Target, a bacterial KTSC domain-containing protein: MENYLNLNGNSGVDAYEIGDEFIRVQFTSGAIYLYTYVSAGADNIEHMKILAQDGAGLNAFINTTVQNGYEIREN

Starting design, a 79-residue minibinder: MKKKKKKKKRLMKKLAKEFLELYEKAKREGLSEEMINQFVDLFGRLYERGDVEGLKNVLRNFRSYVEREIRKRRARRRQ

Folding the sequences together gives this model.
């Protein structure tokens, strides 16, 4: 997993892992969620990849736009 | 069967028919069988649970995926 830069300083996201059709996100709670093209949609996943690499906005996007997706808790 | 339950069942069947049409289109276009199977698996599980909102979501995601893949192929042919 890659460390999330957290440029705004108080994001709930700690780390991420990017694949072709998915992004895996670890939150500061320790929870790890898998978001896929299937569960969240390709456009949302691609946008999450951009935000993850930018280091800002990922948690907010998940909470406002992706929370109705069918994410998979991995732990 | 209550009126609400009967309406839900009809909607689920409509969603399944739309899903099947997308499935056939994806196969005709030769899209990734692995990806197609993942959509089918999730749709099937949601159908068994009676999760209408989940079915709508997966159908929308599948349609978006199919359209995105077709656009990518058309772009390559034009290049």
């Amino acid at each position: 997993m890659e460390n999330y830069l957290n440029l705004n300083g108080n994001s709930g996201v700690d780390a991420y892992e990017i694949g072709d059709e998915f992004i895996r996100v670890q939150f500061t709670s320790g929870a790890i969620y898998l978001y896929t093209y299937v569960s969240a949609g390709a456009d949302n996943i691609e946008h999450m990849k951009i935000l993850a690499q930018d280091g800002a906005g990922l948690n907010a996007f998940i909470n406002t736009t992706v929370q109705n997706g069918y994410e998979i808790r991995e732990n | 069967m209550k009126k609400k339950k009967k309406k839900k069942k009809r909607l689920m069947k409509k969603l399944a028919k739309e899903f099947l049409e997308l499935y056939e289109k994806a196969k005709r276009e030769g899209l990734s069988e692995e990806m197609i199977n993942q959509f089918v698996d999730l749709f099937g599980r949601l159908y068994e649970r009676g999760d209408v909102e989940g079915l709508k979501n997966v159908l929308r995601n599948f349609r978006s995926y199919v359209e995105r893949e077709i656009r990518k192929r058309r772009a390559r042919r034009r290049q």

The site centers on a helical stretch of the target, where Tyr37 and Val38 offer a hydrophobic surface, followed by the small residues Ser39 to Ala42 and the acidic Asp43 and Glu46. A loop carrying Glu21 and the strand residues Thr36 and Glu71 lie nearby.

The binder approaches with its second and third helices. From helix 2, Met35 rests against target Glu21 and Tyr37, while Phe39 and Leu42 meet target Val38. From helix 3, Asn61 hydrogen-bonds to the backbone of target Val38, Tyr65 lies against target Tyr37, and Gly54 and Asn57 reach target Tyr70. All structures and binding outcomes here are computational predictions, not measurements.

## Candidate 1

Q38E, Y65L and R68Y together give a predicted loss. In the starting design, binder Tyr65 contacts target Tyr37, while binder Gln38 and Arg68 only graze the surface. The variant cannot be placed reliably. Adding an acid and removing a base may suit this acidic site poorly, but no single substitution can be blamed.

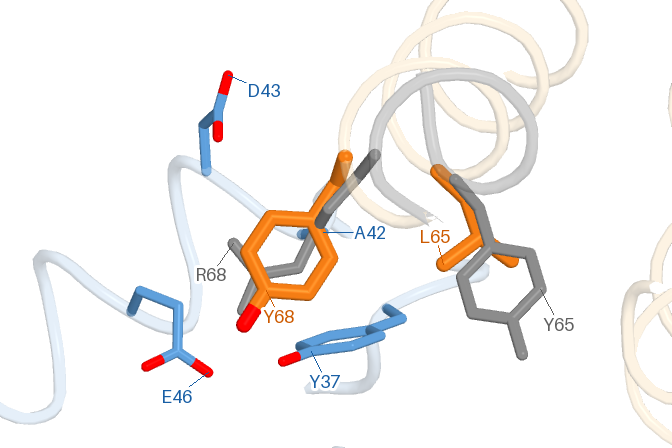
R68Y and Y65L, with old side chains in gray, new ones in orange, and target Tyr37, Ala42, Asp43 and Glu46 in blue. Only one of the repeated predictions is pictured each time, with dashes for its possible hydrogen bonds; the discussion ignores those that don't recur across predictions.

## Candidate 2

The calculation strongly disfavors F39L, E53H and Y65Q. Binder Glu53 only brushes target Tyr70, but the other two substitutions remove the rings that cover target Val38 and Tyr37. No dependable complex emerges, so lost aromatic packing is only a plausible explanation.

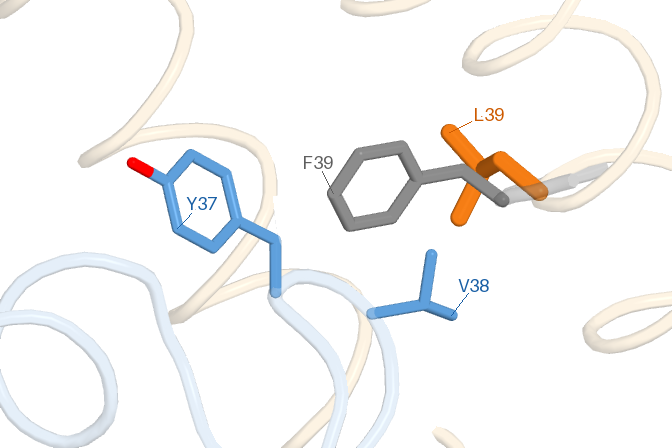
F39L, superimposed on the earlier design's pose, with target Tyr37 and Val38.

## Candidate 3

F39L, G54F and Y65M bring a large predicted loss. The same two rings go, and a bulky side chain replaces binder Gly54, whose backbone hydrogen-bonds to target Tyr70. Lost packing or new crowding could be responsible, but the binder's placement is too uncertain to tell.

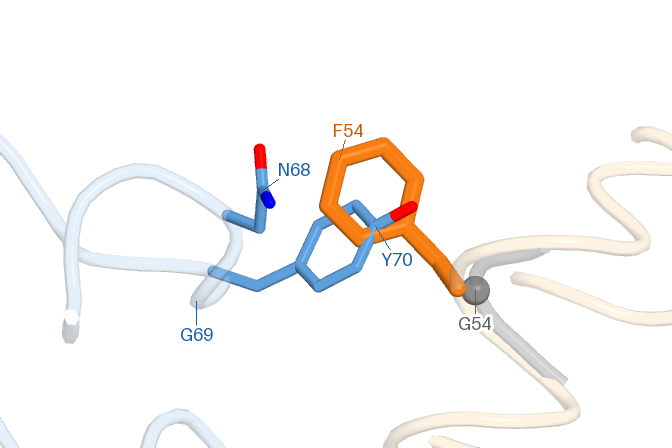
G54F, overlaid on the earlier design's pose, with target Asn68, Gly69 and Tyr70.

## Candidate 4

Q38R is favored by the calculation and becomes the parent sequence. Where the glutamine hardly reaches target Val38, the arginine lies against it and forms a salt bridge with target Glu71. Its long aliphatic stem and charged tip seem well matched to a hydrophobic residue beside an acid.

The binder also shifts. Its Leu42 now meets target Ser39, and its Arg45 hydrogen-bonds to the backbone of target Glu71, while its Met35, Asn61 and Tyr65 lose their packing against target Glu21, Gly41 and Tyr37, respectively.

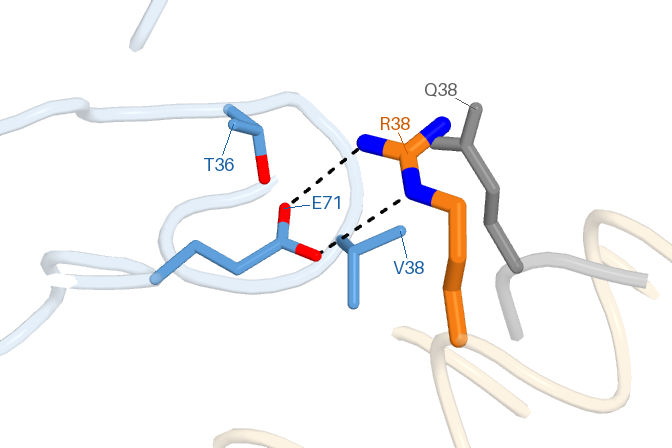
Q38R with target Thr36, Val38 and Glu71.

## Candidate 5

R38V produces a large predicted loss. Valine is hydrophobic, but it has neither the reach nor the charge to pair with target Glu71, and the variant finds no convincing placement. Since nothing else changes, the effect belongs to binder position 38.

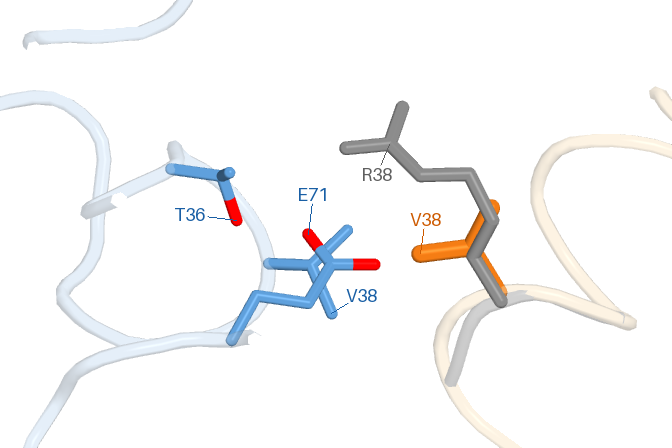
R38V, set onto the earlier design's pose, with target Thr36, Val38 and Glu71.

## Candidate 6

M35W, R38Y and F39Y are strongly disfavored. All three put bulky aromatic groups at binder positions around target Val38, and the arginine that pairs with target Glu71 is gone. Crowding may compound the missing charge, although there is no trustworthy structure to check.

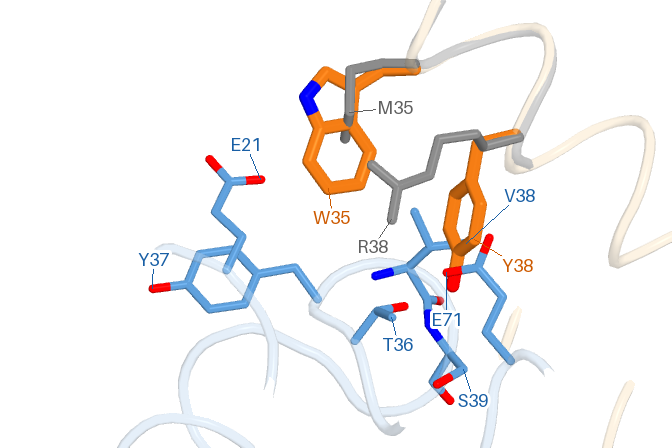
R38Y and M35W, overlaid on the earlier design's pose, with target Glu21, Tyr37, Val38 and Glu71.

## Candidate 7

E34R, R49E and S64N give a large predicted gain, and all three enter the parent sequence. None of the old side chains makes a steady contact. Now binder Arg34 forms a salt bridge with target Glu21, and binder Asn64 sits against target Asp43, hydrogen-bonding to its side chain and to the backbone of target Ala42 and Asp43. Binder Glu49 has no lasting partner.

The pose moves again: binder Met35 settles against target Glu21 and Tyr37, and binder Asn61 against target Gly41, while the contacts that binder Leu42 and Arg45 gained in candidate 4 disappear. The new polar anchors, one on each helix, probably explain the gain, but their shares cannot be separated.

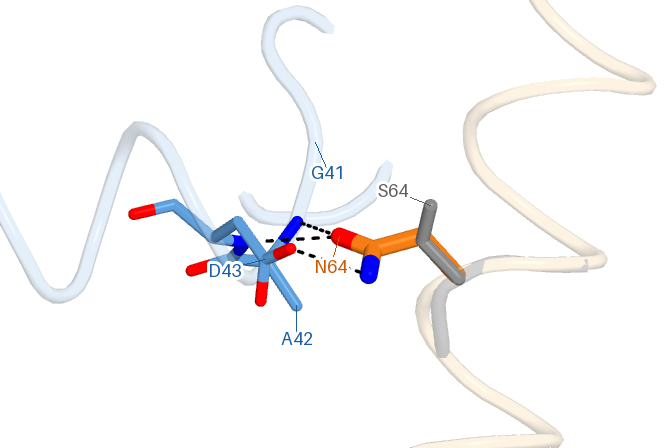
S64N, with the old binder superimposed on the new pose, beside target Gly41, Ala42 and Asp43.

## Candidate 8

With R34L, R38D and Y65Q, the predicted loss is large. The binder gives up the arginines that pair with target Glu21 and Glu71, along with a ring that in the parent sequence again contacts target Tyr37. No reliable arrangement results, and the new aspartate may also repel target Glu71.

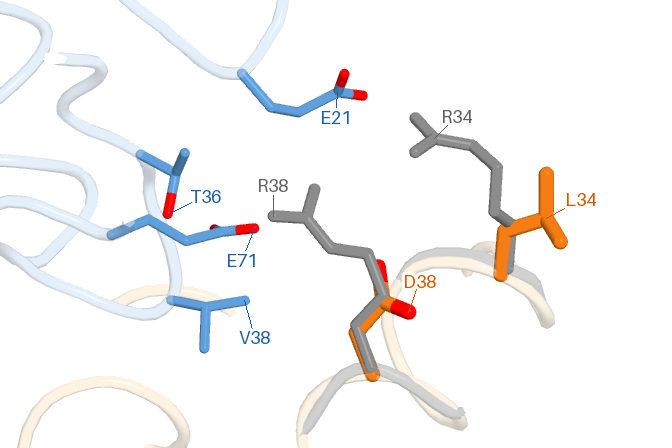
R38D and R34L, placed on the earlier design's pose, with target Glu21, Thr36, Val38 and Glu71.

## Candidate 9

R34K, R38Y and N64M are heavily disfavored, leaving the complex poorly defined. Lysine keeps the charge facing target Glu21, but tyrosine cannot form the salt bridge to target Glu71, and methionine cannot reproduce the hydrogen bonds around target Asp43. Either of those losses could matter.

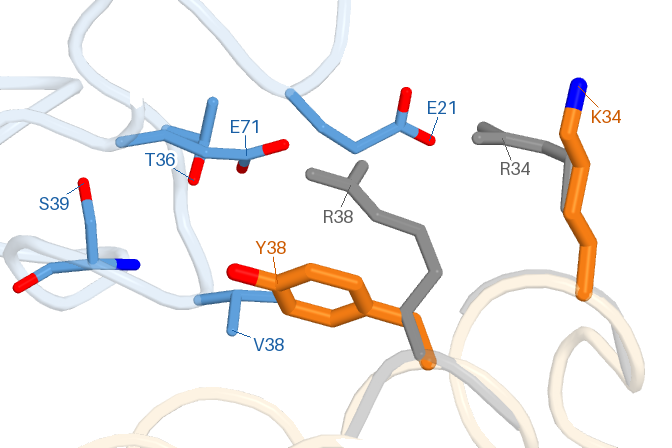
R38Y and R34K, superimposed on the earlier design's pose, with target Glu21, Val38, Ser39 and Glu71.

## Candidate 10

The calculation disfavors N64D, Y65F and R68S. In the parent sequence, binder Asn64 and Tyr65 engage target Asp43 and Tyr37, while binder Arg68 lies on target Ala42 and Glu46 and forms a salt bridge with target Asp43. None of the replacements holds a steady contact, and binder Met35 loses its packing too.

New contacts with target Ser39 and the backbone of target Glu71 do not compensate. Offering an acid to target Asp43 while withdrawing its basic partner is a likely cause.

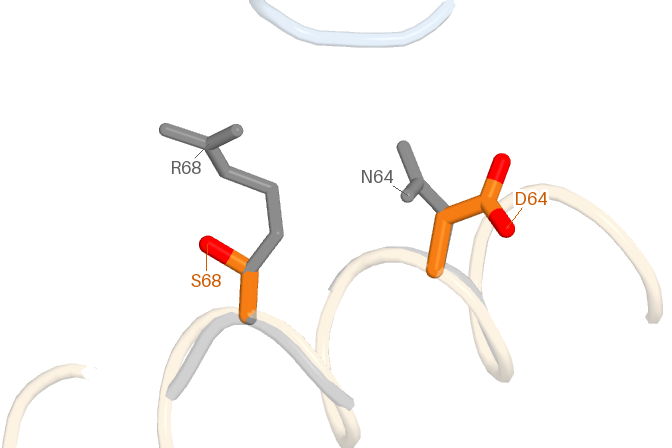
N64D and R68S, with the old binder overlaid on the new pose and no target residue near enough to draw.

## Candidate 11

A large predicted loss follows from R34K, M35H and N64H. These alter both binder residues at target Glu21 and the amide that bonds to target Ala42 and Asp43. Histidine may be a poor stand-in for either flexible methionine or compact asparagine, but the new contacts cannot be assigned with confidence.

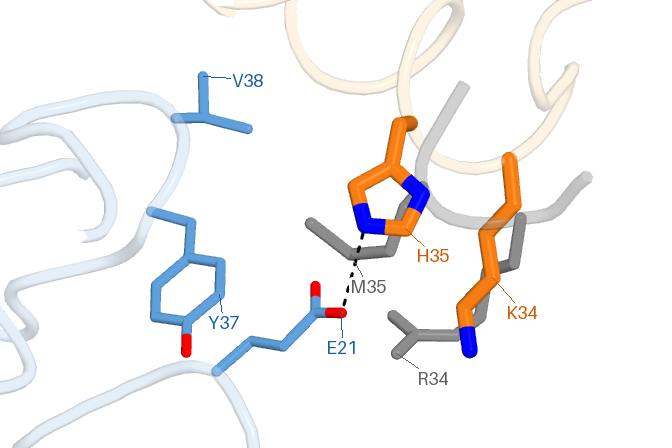
M35H and R34K with target Glu21, Tyr37 and Val38.

## Candidate 12

N61E alone is strongly disfavored. The asparagine hydrogen-bonds to the backbone of target Val38 and fits against target Gly41, whereas glutamate only skims this stretch. The binder shifts toward contacts with target Ser39 and Glu71, losing its Met35 packing and the bond from its Asn64 to target Ala42. Glutamate is longer, charged and unable to donate a hydrogen bond, which probably makes it a poor partner for this backbone.

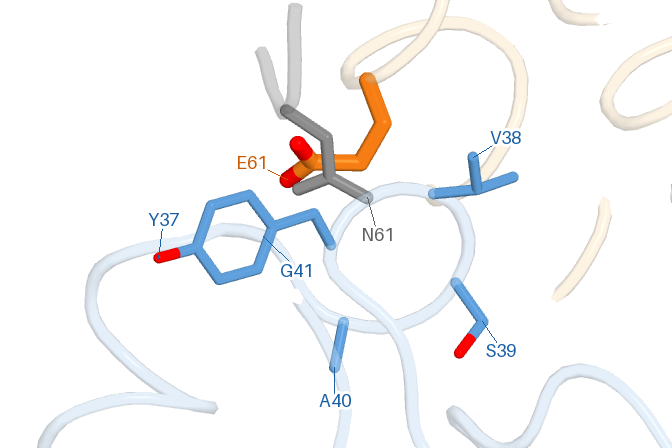
N61E with target Tyr37, Val38, Ser39, Ala40 and Gly41.

## Candidate 13

L42W yields a predicted gain and is carried into the parent sequence. Leucine makes only glancing contact with target Val38, but the broad indole spreads across target Val38, Ser39 and Glu71. Binder Phe39 also picks up target Tyr37, and binder Asn61 adds a hydrogen bond to the backbone of target Ser39. The larger side chain appears to fill underused space.

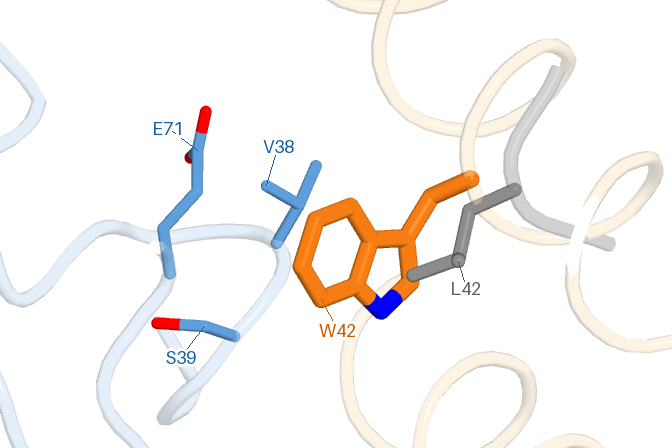
L42W with target Val38, Ser39 and Glu71.

## Candidate 14

W42Y leaves predicted binding essentially unchanged, so tryptophan stays. Tyrosine still covers target Val38 and Glu71 but not Ser39. Meanwhile, binder Asn57 bonds to the backbone of target Ser39, and binder Asn61 settles against target Val38. Either aromatic side chain seems to serve.

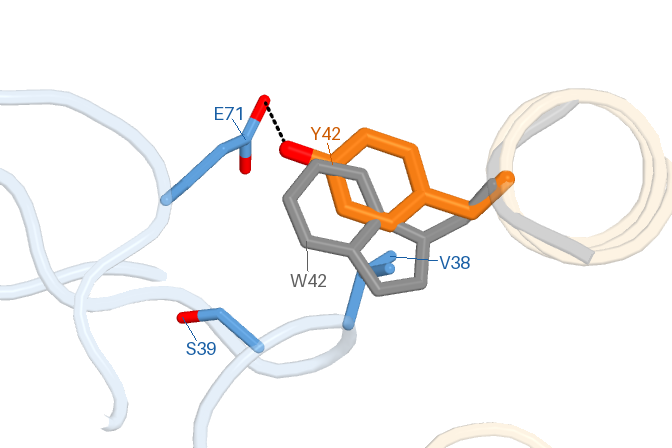
W42Y with target Val38, Ser39 and Glu71.

## Candidate 15

R34K, M35L and Y65K lead to a large predicted loss, with no well-defined complex. The first two look conservative, yet the set changes the salt bridge to target Glu21 and two side chains around target Tyr37. Disturbed packing there is a reasonable guess, though no substitution is isolated.

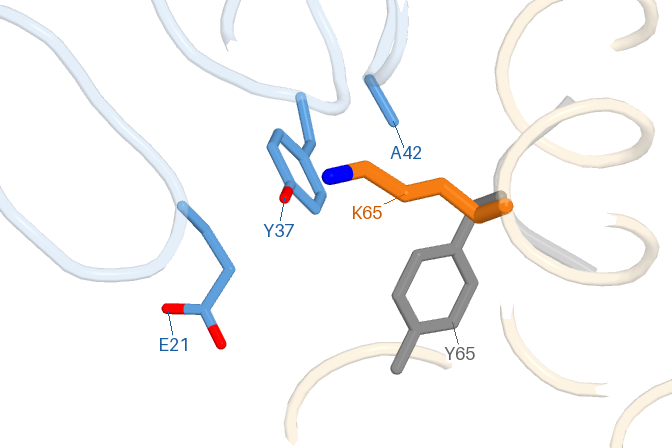
Y65K, overlaid on the earlier design's pose, with target Glu21, Tyr37 and Ala42.

## Candidate 16

The calculation strongly disfavors R38T. The binder remains docked, but threonine scarcely reaches target Val38 and offers no salt bridge to target Glu71. Binder Trp42 also slips off target Ser39, and added contacts from binder Asn57 and Asn61 do not make up the difference. As with valine, a short neutral side chain seems unable to do the arginine's work.

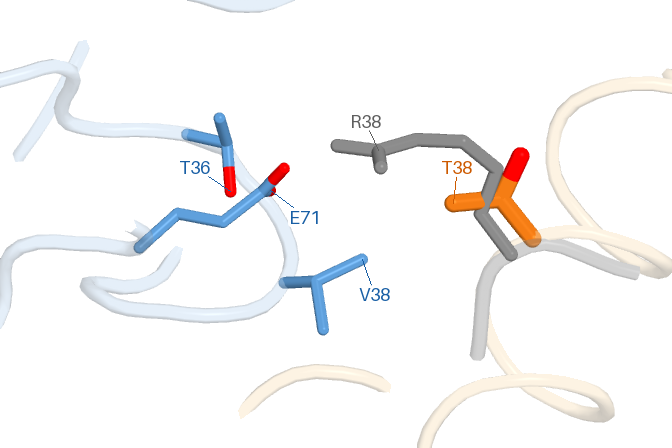
R38T with target Thr36, Val38 and Glu71.

## Candidate 17

For M35I, R38A and F39M, a large loss is predicted. The set reshapes much of helix 2's packing against target Tyr37 and Val38 and removes the charge facing target Glu71. The variant has no credible placement. Losing binder Arg38 might suffice, given the single substitutions there.

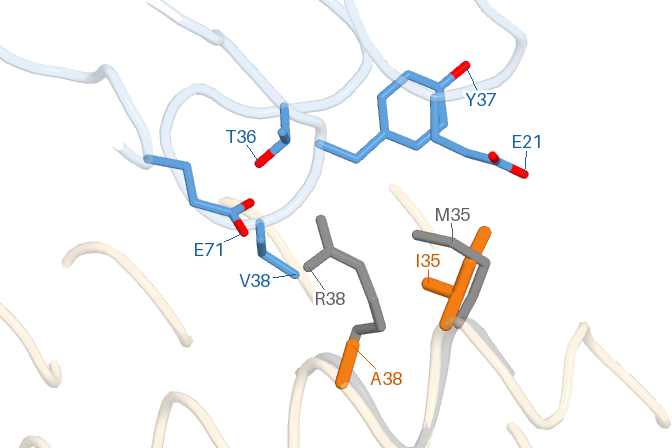
M35I and R38A, set onto the earlier design's pose, with target Glu21, Tyr37, Val38 and Glu71.

## Candidate 18

F39L by itself is strongly disfavored. Binder Phe39 spans target Tyr37 and Val38, and with leucine the complex can no longer be modelled reliably. Hydrophobicity alone therefore seems insufficient without the ring's size and flat face. This substitution may also have contributed to the losses in candidates 2 and 3.

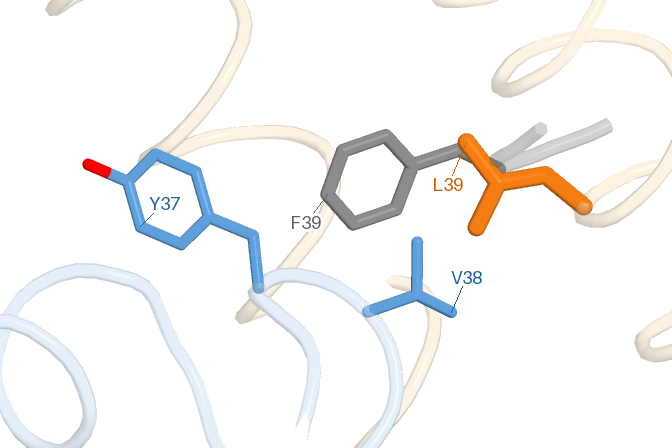
F39L with target Tyr37 and Val38.

## The resulting design

The best design is candidate 13: MKKKKKKKKRLMKKLAKEFLELYEKAKREGLSERMINRFVDWFGRLYEEGDVEGLKNVLRNFRNYVEREIRKRRARRRQ

It carries E34R, Q38R, L42W, R49E and S64N, and shows a large predicted gain over the start, with a confidently modelled interface.

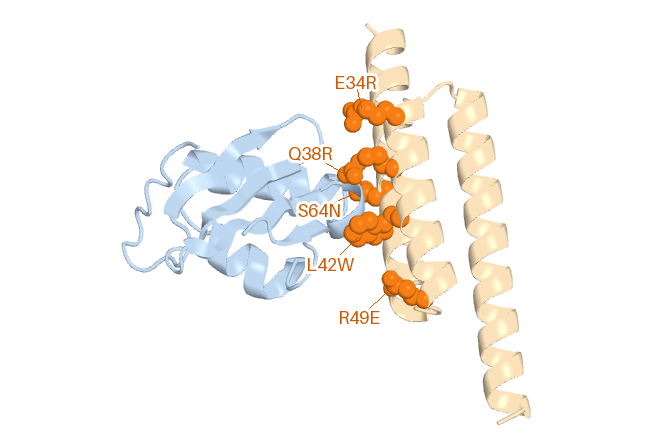
The whole final complex, with the target in pale blue, the binder in pale orange and the side chains that differ from the start as orange spheres.

## What this target wants

The predictions favor an aromatic center over target Tyr37 and Val38, flanked by positive charges that meet the target's acids. On binder helix 2, single substitutions give the clearest support to Arg38, which combines packing with a salt bridge to target Glu71, to Phe39, and to tryptophan or tyrosine at position 42. On helix 3, they support Asn61, a compact amide that bonds to the target backbone.

The remaining evidence comes from combined substitutions and is less specific. It favors binder Arg34 facing target Glu21, binder Met35 and Tyr65 around target Tyr37, and binder Asn64 and Arg68 at target Ala42 and Asp43. Binder Glu49 has no evident role at the interface.

In the binder, the calculation argues against short neutral residues at 38, leucine at 39 and glutamate at 61. It also disfavors every combination tried that replaces Tyr65, removes an interface arginine or puts an acid at 38 or 64.